Side-chain replacements in a minibinder against 5-formyltetrahydrofolate cyclo-ligase

The starting design was an 83-residue minibinder that sat against a mostly helical patch of its target, a 5-formyltetrahydrofolate cyclo-ligase from Bacilli. All structures and outcomes described here were computed predictions, unverified by measurement.

Target sequence: MLNNKNHIRTYIKKILSEMDELAHKNSSQTIHTRLFLTDYWTESKVIAITVSRGREIETIPIIQKAWSEQKKVLVPKCYPKTNEMEFREITSLHQLEQVYFGLSEPKVQVTNLVLPNQIDLIIVPGVCFDQKGYRIGYGGGYYDRYLEAFRGRTLSLSFRFQLVDEVPREAHDRAVQLIVTEDEVIHCDRND

Starting binder sequence: MTEMTEEEKKELLELVRRNVREARASGLNISQVRIIAHTPDGMTHNFRVPLKASEESIREFVEIMTMLIVDNRKARAARAARQ

Computed backbone of the complex, before any changes:
Amino acid sequence: MLNNKNHIRTYIKKILSEMDELAHKNSSQTIHTRLFLTDYWTESKVIAITVSRGREIETIPIIQKAWSEQKKVLVPKCYPKTNEMEFREITSLHQLEQVYFGLSEPKVQVTNLVLPNQIDLIIVPGVCFDQKGYRIGYGGGYYDRYLEAFRGRTLSLSFRFQLVDEVPREAHDRAVQLIVTEDEVIHCDRND
Amino acid sequence: MTEMTEEEKKELLELVRRNVREARASGLNISQVRIIAHTPDGMTHNFRVPLKASEESIREFVEIMTMLIVDNRKARAARAARQ
């Protein structure tokens, strides 16, 4: 069960690591353009998003686009000891600090906490996804826990190869509402 | 039967090699090759391999794909045993 998720992670990460640099850039840009055309994007004033690292779909251009449209941008800070996560507003990339494994998190002393009921859209990260909106994350369960109390809109960004037939589920896993790929927007909540 | 035989692993490797070779020869401007494996247990597995993957990388992909197929077989068997 746990080994199955790790095998899927290994598979997807290998594809990502061997992805052609130009293909990665072009596919990221195509996904960005498709994201910006969604109602979820256009109607949101306060968005939460990770700062991408490694071979993830690039998110800095999304952050910059959000600021250019006068949206508030929130970035997660995780607390490993309690397995809790919070979102804090950034208005500049200077408000980020690098933590373990090159992860960028908001500096607590110069950023403000934003509560779940103030967030319009969360862009939820994952290693892979299925058509029902379930995902395999990087571990820790931070988003599944956070989403228990969240009532706003959710979506994930995914390369087409990150879509799998079925994600192994744990009790209380939370599905996202949309998945944006190079070719389409998948409406996960309309699949009954 | 949840494990893959050595013959099945060999067939998967040859399937992947053939699909990559044919995609490279096609002249299409593509970056990845989709591999659809129909296994004797009636399951269908959809994989992707980078077009430019080296022979070593192809073998590594096949080892991972083998693990994924076995995982899926074990999950199906576990569900059937509970019913």

The binder's second helix laid Phe61, Ile64, Met67 and Leu68 along the target helix running from His7 to Glu18, with polar contacts from binder Ser57 and Glu60 at one end and Asp71 at the other. Alongside it, the binder's second strand met target Tyr11, Glu18 and Phe161. Each mutant was made from and compared with the baseline, the best design up to that point.

1. Binder arginine 48 was changed to tryptophan. In the second strand, Arg48 had rested against target Phe161 and hydrogen bonded through its backbone to target Tyr11. The predicted outcome for engagement of the target was a large loss. The mutant could not be placed reliably on the target, possibly because the rigid indole ring was too bulky for the site.

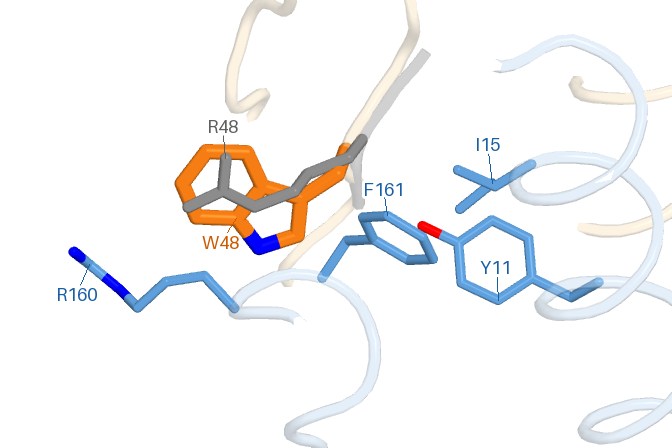
Arginine 48 to tryptophan, overlaid on the baseline pose near target Tyr11, Ile15 and Phe161, with the old side chain gray, the new one orange and target residues blue. Here and below, any dashes link polar atoms that lie close in one sampled model; the description keeps to bonds found in a majority of the models.

2. Binder serine 57, which hydrogen bonded to target Glu18 from the second helix, was changed to glutamate. Swapped into the baseline, the replacement severely impaired predicted binding. No dependable binding arrangement emerged. A longer, negatively charged side chain probably turned a hydrogen bond with Glu18 into repulsion.

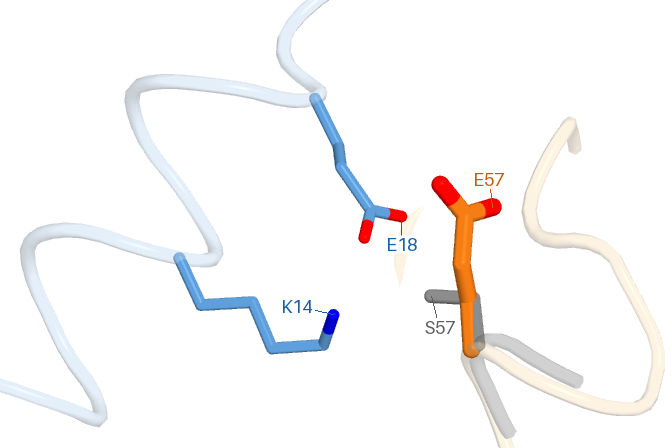
Serine 57 to glutamate, overlaid on the baseline pose beside target Lys14 and Glu18.

3. Binder arginine 48, with its side chain on target Phe161 and its backbone bonded to target Tyr11, was changed to valine. With valine installed, the mutant was predicted to be a superior binder, and it became the baseline. Val48 kept both contacts, and it and binder Pro50 now also reached target Ile15, although binder Lys52 lost its salt bridge to target Asp20. A compact, branched side chain, well suited to a strand, probably fitted this nonpolar patch better than a long, charged one.

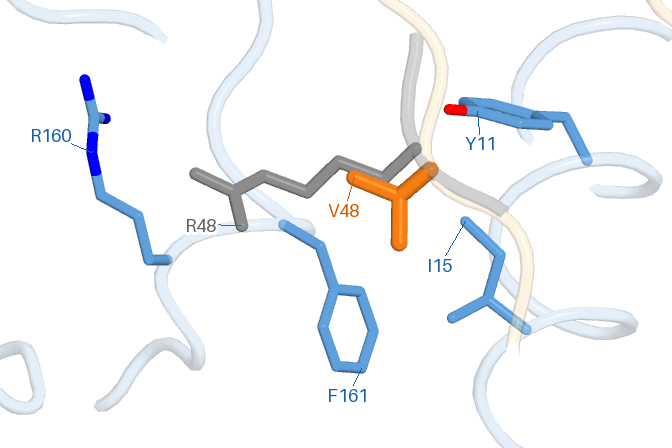
Arginine 48 to valine, with target Tyr11, Ile15, Arg160 and Phe161.

4. Binder valine 48, nestled against target Ile15 and Phe161, was changed to isoleucine. The effect on this binder was to lower its computed affinity. Ile48 touched the same residues and kept the backbone bond to target Tyr11, so the contacts did not explain the decline. The extra carbon may have crowded a close fit.

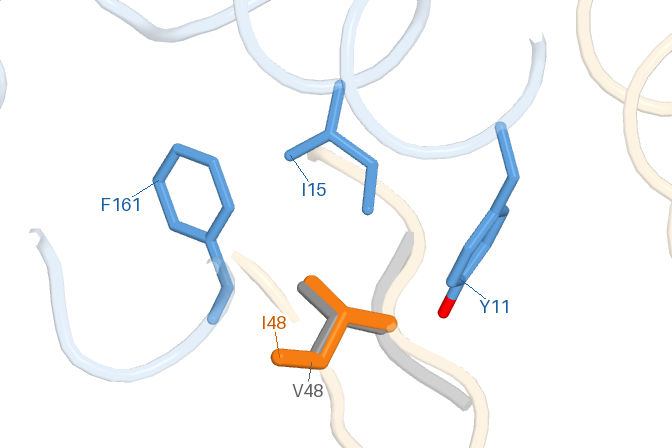
Valine 48 to isoleucine, with target Tyr11, Ile15 and Phe161.

5. Binder leucine 68, seated among target His7, Ile8 and Tyr11, was changed to phenylalanine. The outcome for modelled engagement of the target was a heavy loss. The mutant's position was too uncertain for contacts to be assigned. Both side chains are hydrophobic, which suggested that the larger, flat ring was a poor match in shape.

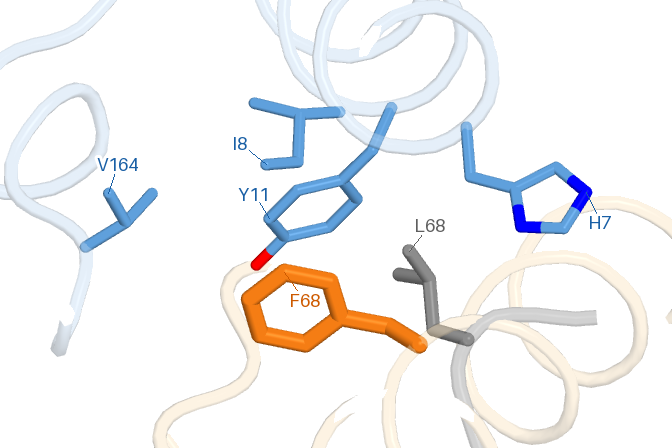
Leucine 68 to phenylalanine, with target His7, Ile8 and Tyr11.

6. Binder phenylalanine 61, which in this baseline lay against target Lys14 and Ile15, was changed to leucine. Introduced into the baseline, the replacement greatly weakened predicted binding. Leu61 touched both residues and target Tyr11, while binder Arg34 met target Arg160 and binder Lys52 regained its bridge to target Asp20. Binder Val48, however, lost contact with Ile15. The aromatic ring may have filled the center of the interface in a way that added peripheral contacts could not replace.

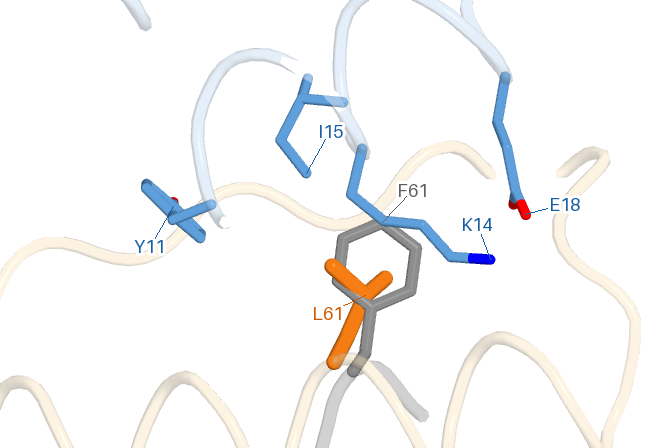
Phenylalanine 61 to leucine, with target Tyr11, Lys14 and Ile15.

7. Binder serine 57, here hydrogen bonded to both target Lys14 and Glu18, was changed to alanine. With alanine in place, the mutant was expected to be an inferior binder. Ala57 still touched Glu18 but made neither hydrogen bond. The missing hydroxyl probably outweighed the contacts gained by binder Pro50, Lys52 and Glu60 with target Met19, Asp20 and Lys14, respectively.

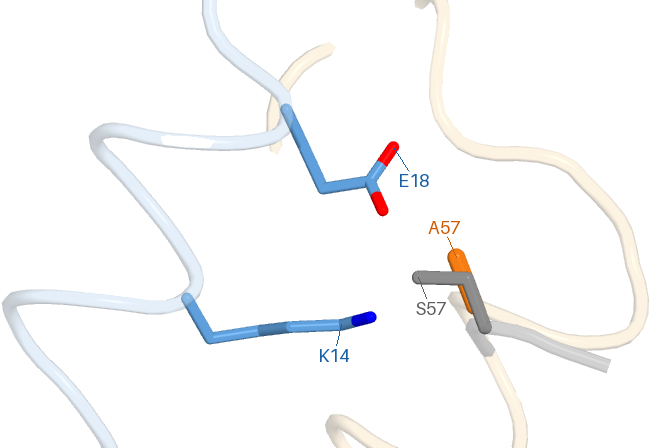
Serine 57 to alanine, with target Lys14 and Glu18.

8. Binder methionine 67, which leaned on target His7 from the second helix, was changed to glycine. What this did to the binder was to cut its predicted affinity sharply. Gly67 only grazed His7, and binder Phe47 lost contact with target Tyr11, although the bridge from binder Lys52 to target Asp20 returned. Glycine removed packing surface and, being flexible, may also have destabilized the helix.

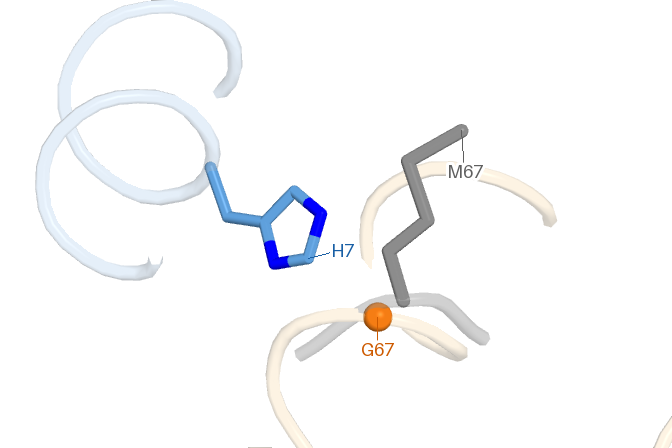
Methionine 67 to glycine, with target His7.

9. Binder isoleucine 64, set against target Thr10, Tyr11 and Lys14 in the middle of the helical contact, was changed to glutamine. The computed result for target engagement was a large loss. No trustworthy model of the complex was obtained. Burying a polar amide without suitable hydrogen bond partners is costly, and that was a likely cause here.

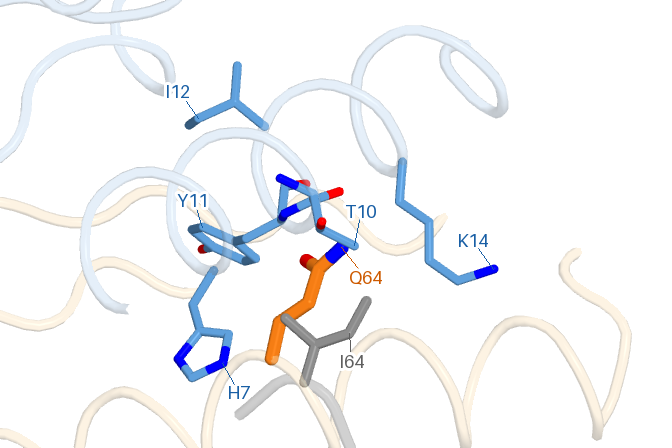
Isoleucine 64 to glutamine, overlaid on the baseline pose near target Thr10, Tyr11 and Lys14.

10. Binder glutamine 32, a first-strand residue that only brushed target Phe161 in this baseline, was changed to valine. Swapped in, the replacement boosted predicted binding, and it was carried forward with Val48 as the new baseline. Val32 likewise scarcely reached Phe161. Binder Lys52 regained its bridge to target Asp20, while binder Ser57 lost its bond to target Lys14 and binder Asp71 its contact with target Asn4. These mixed shifts gave no clear explanation, but valine's preference for strands may have steadied the binder's own fold.

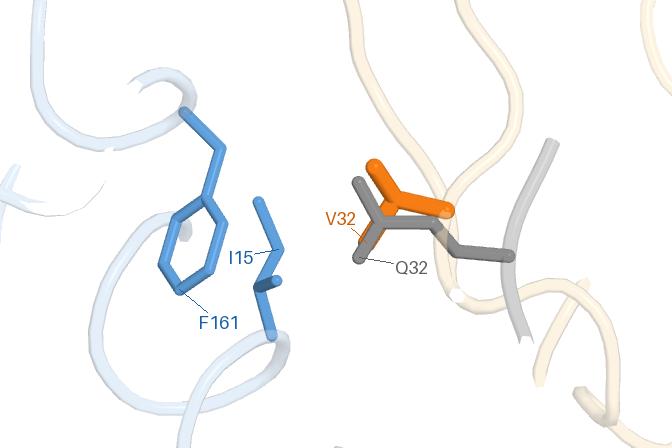
Glutamine 32 to valine, with target Ile15 and Phe161.

11. Binder phenylalanine 61, now in contact with target Tyr11, Lys14 and Ile15, was changed to glutamate. With glutamate installed, the mutant was predicted to be a far inferior binder. Its placement on the target remained unresolved. Although Lys14 offered an opposite charge, the site probably depended on broad nonpolar packing, as the leucine mutant had also suggested.

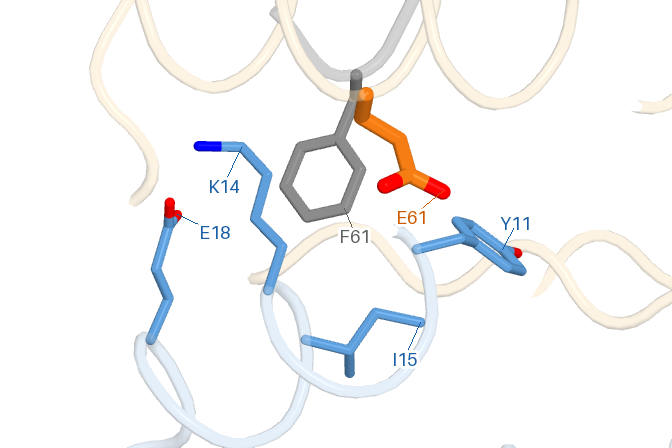
Phenylalanine 61 to glutamate, overlaid on the baseline pose near target Tyr11, Lys14, Ile15 and Glu18.

12. Binder aspartate 71, hydrogen bonded to target His7 from the second helix, was changed to tyrosine. The effect on the binder was a steep drop in modelled affinity. Tyr71 lay against target Asn4 and made no bond to His7, while binder Ser57 recovered its bond to target Lys14. A short hydrogen bond acceptor seemed to suit this end of the interface better than a large ring.

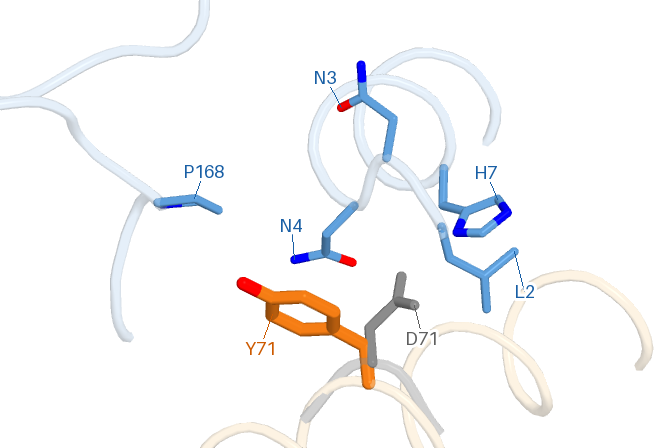
Aspartate 71 to tyrosine, with target Leu2, Asn3, Asn4 and His7.

13. Binder proline 50, which rested on target Ile15 and Glu18 from the second strand, was changed to arginine. The outcome for predicted engagement was a severe loss. The mutant had no well-defined position on the target. Proline's compact ring and constrained backbone were probably worth more than any attraction between arginine and the acidic target residues nearby.

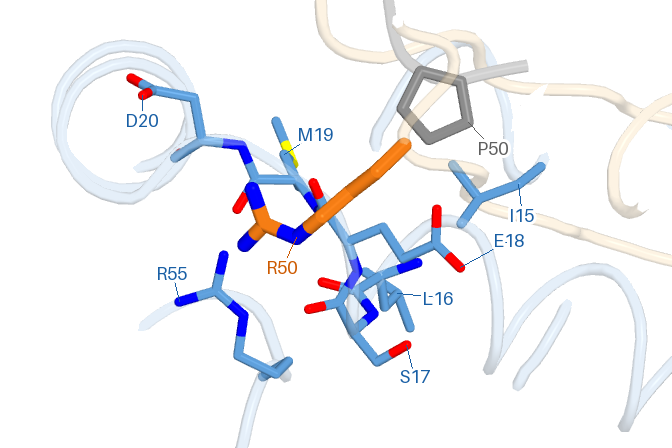
Proline 50 to arginine, overlaid on the baseline pose near target Ile15, Glu18 and Asp20.

14. Binder valine 48, in contact with target Ile15 and Phe161, was changed to leucine. Placed in the baseline, the replacement impaired computed binding. Leu48 retained Phe161 and the backbone bond to target Tyr11 but lost Ile15. Since isoleucine had kept that contact and still fallen short, valine's small size probably mattered as well as its branching near the backbone.

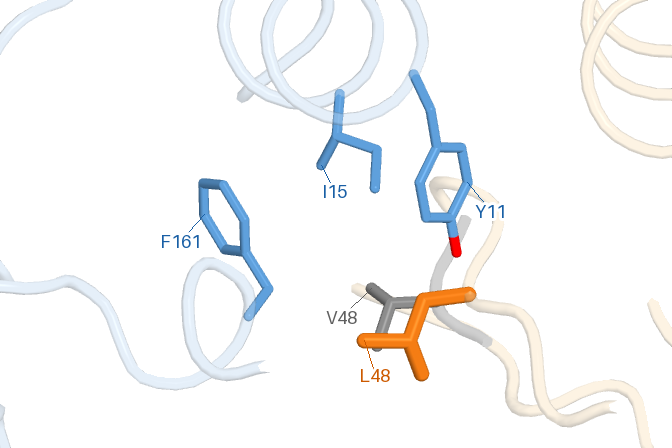
Valine 48 to leucine, with target Tyr11, Ile15 and Phe161.

15. Binder alanine 53, a loop residue in glancing contact with target Glu18, was changed to tyrosine. Carrying tyrosine, the mutant was expected to be a much poorer binder. Tyr53 lay against target Lys14 and Glu18 and hydrogen bonded to the Lys14 backbone, and binder Lys52 and Asp71 added contacts with target Asp20 and Asn4. Binder Pro50 and Glu60, however, no longer sat close to Glu18. The contacts did not readily explain so large a decline, though the ring may have disturbed the fit of its neighbors.

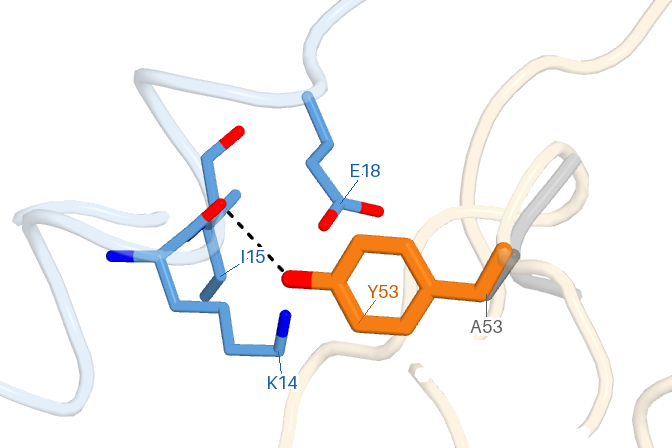
Alanine 53 to tyrosine, with target Lys14, Ile15 and Glu18.

The best design overall was mutant 10, which combined arginine 48 to valine with glutamine 32 to valine. It was predicted to bind far better than the starting design, and its interface was modelled with confidence.

Final binder sequence: MTEMTEEEKKELLELVRRNVREARASGLNISVVRIIAHTPDGMTHNFVVPLKASEESIREFVEIMTMLIVDNRKARAARAARQ

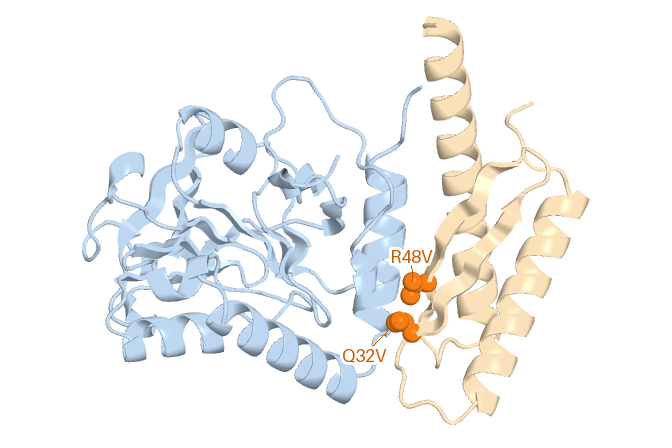
The whole final complex, with the target pale blue, the binder pale orange and the side chains of binder Val32 and Val48 as orange spheres.

The predictions favored a binder that covered target His7, Ile8, Thr10, Tyr11, Lys14 and Ile15 with a closely fitted hydrophobic helix face: aromatic Phe61, aliphatic Ile64 and Leu68, and the long side chain of Met67. On the binder's second strand, they favored a small, branched Val48 against target Ile15 and Phe161, its backbone bonded to target Tyr11, and a compact Pro50 nearby. Valine was also preferred to glutamine at binder position 32, despite little direct contact.

At the edges, the predictions favored short polar side chains, with binder Ser57 bonding to target Glu18 and binder Asp71 to target His7. Binder Glu60 and Lys52 formed salt bridges with target Lys14 and Asp20, but neither was replaced, and the Lys52 bridge came and went without tracking the outcome. The changes to avoid were added bulk at binder positions 48, 50, 53, 68 and 71, smaller side chains at 61 and 67, polar groups at 61 and 64, and either a negative charge or loss of the hydroxyl at 57. Throughout, a good fit appeared to matter more than additional contacts.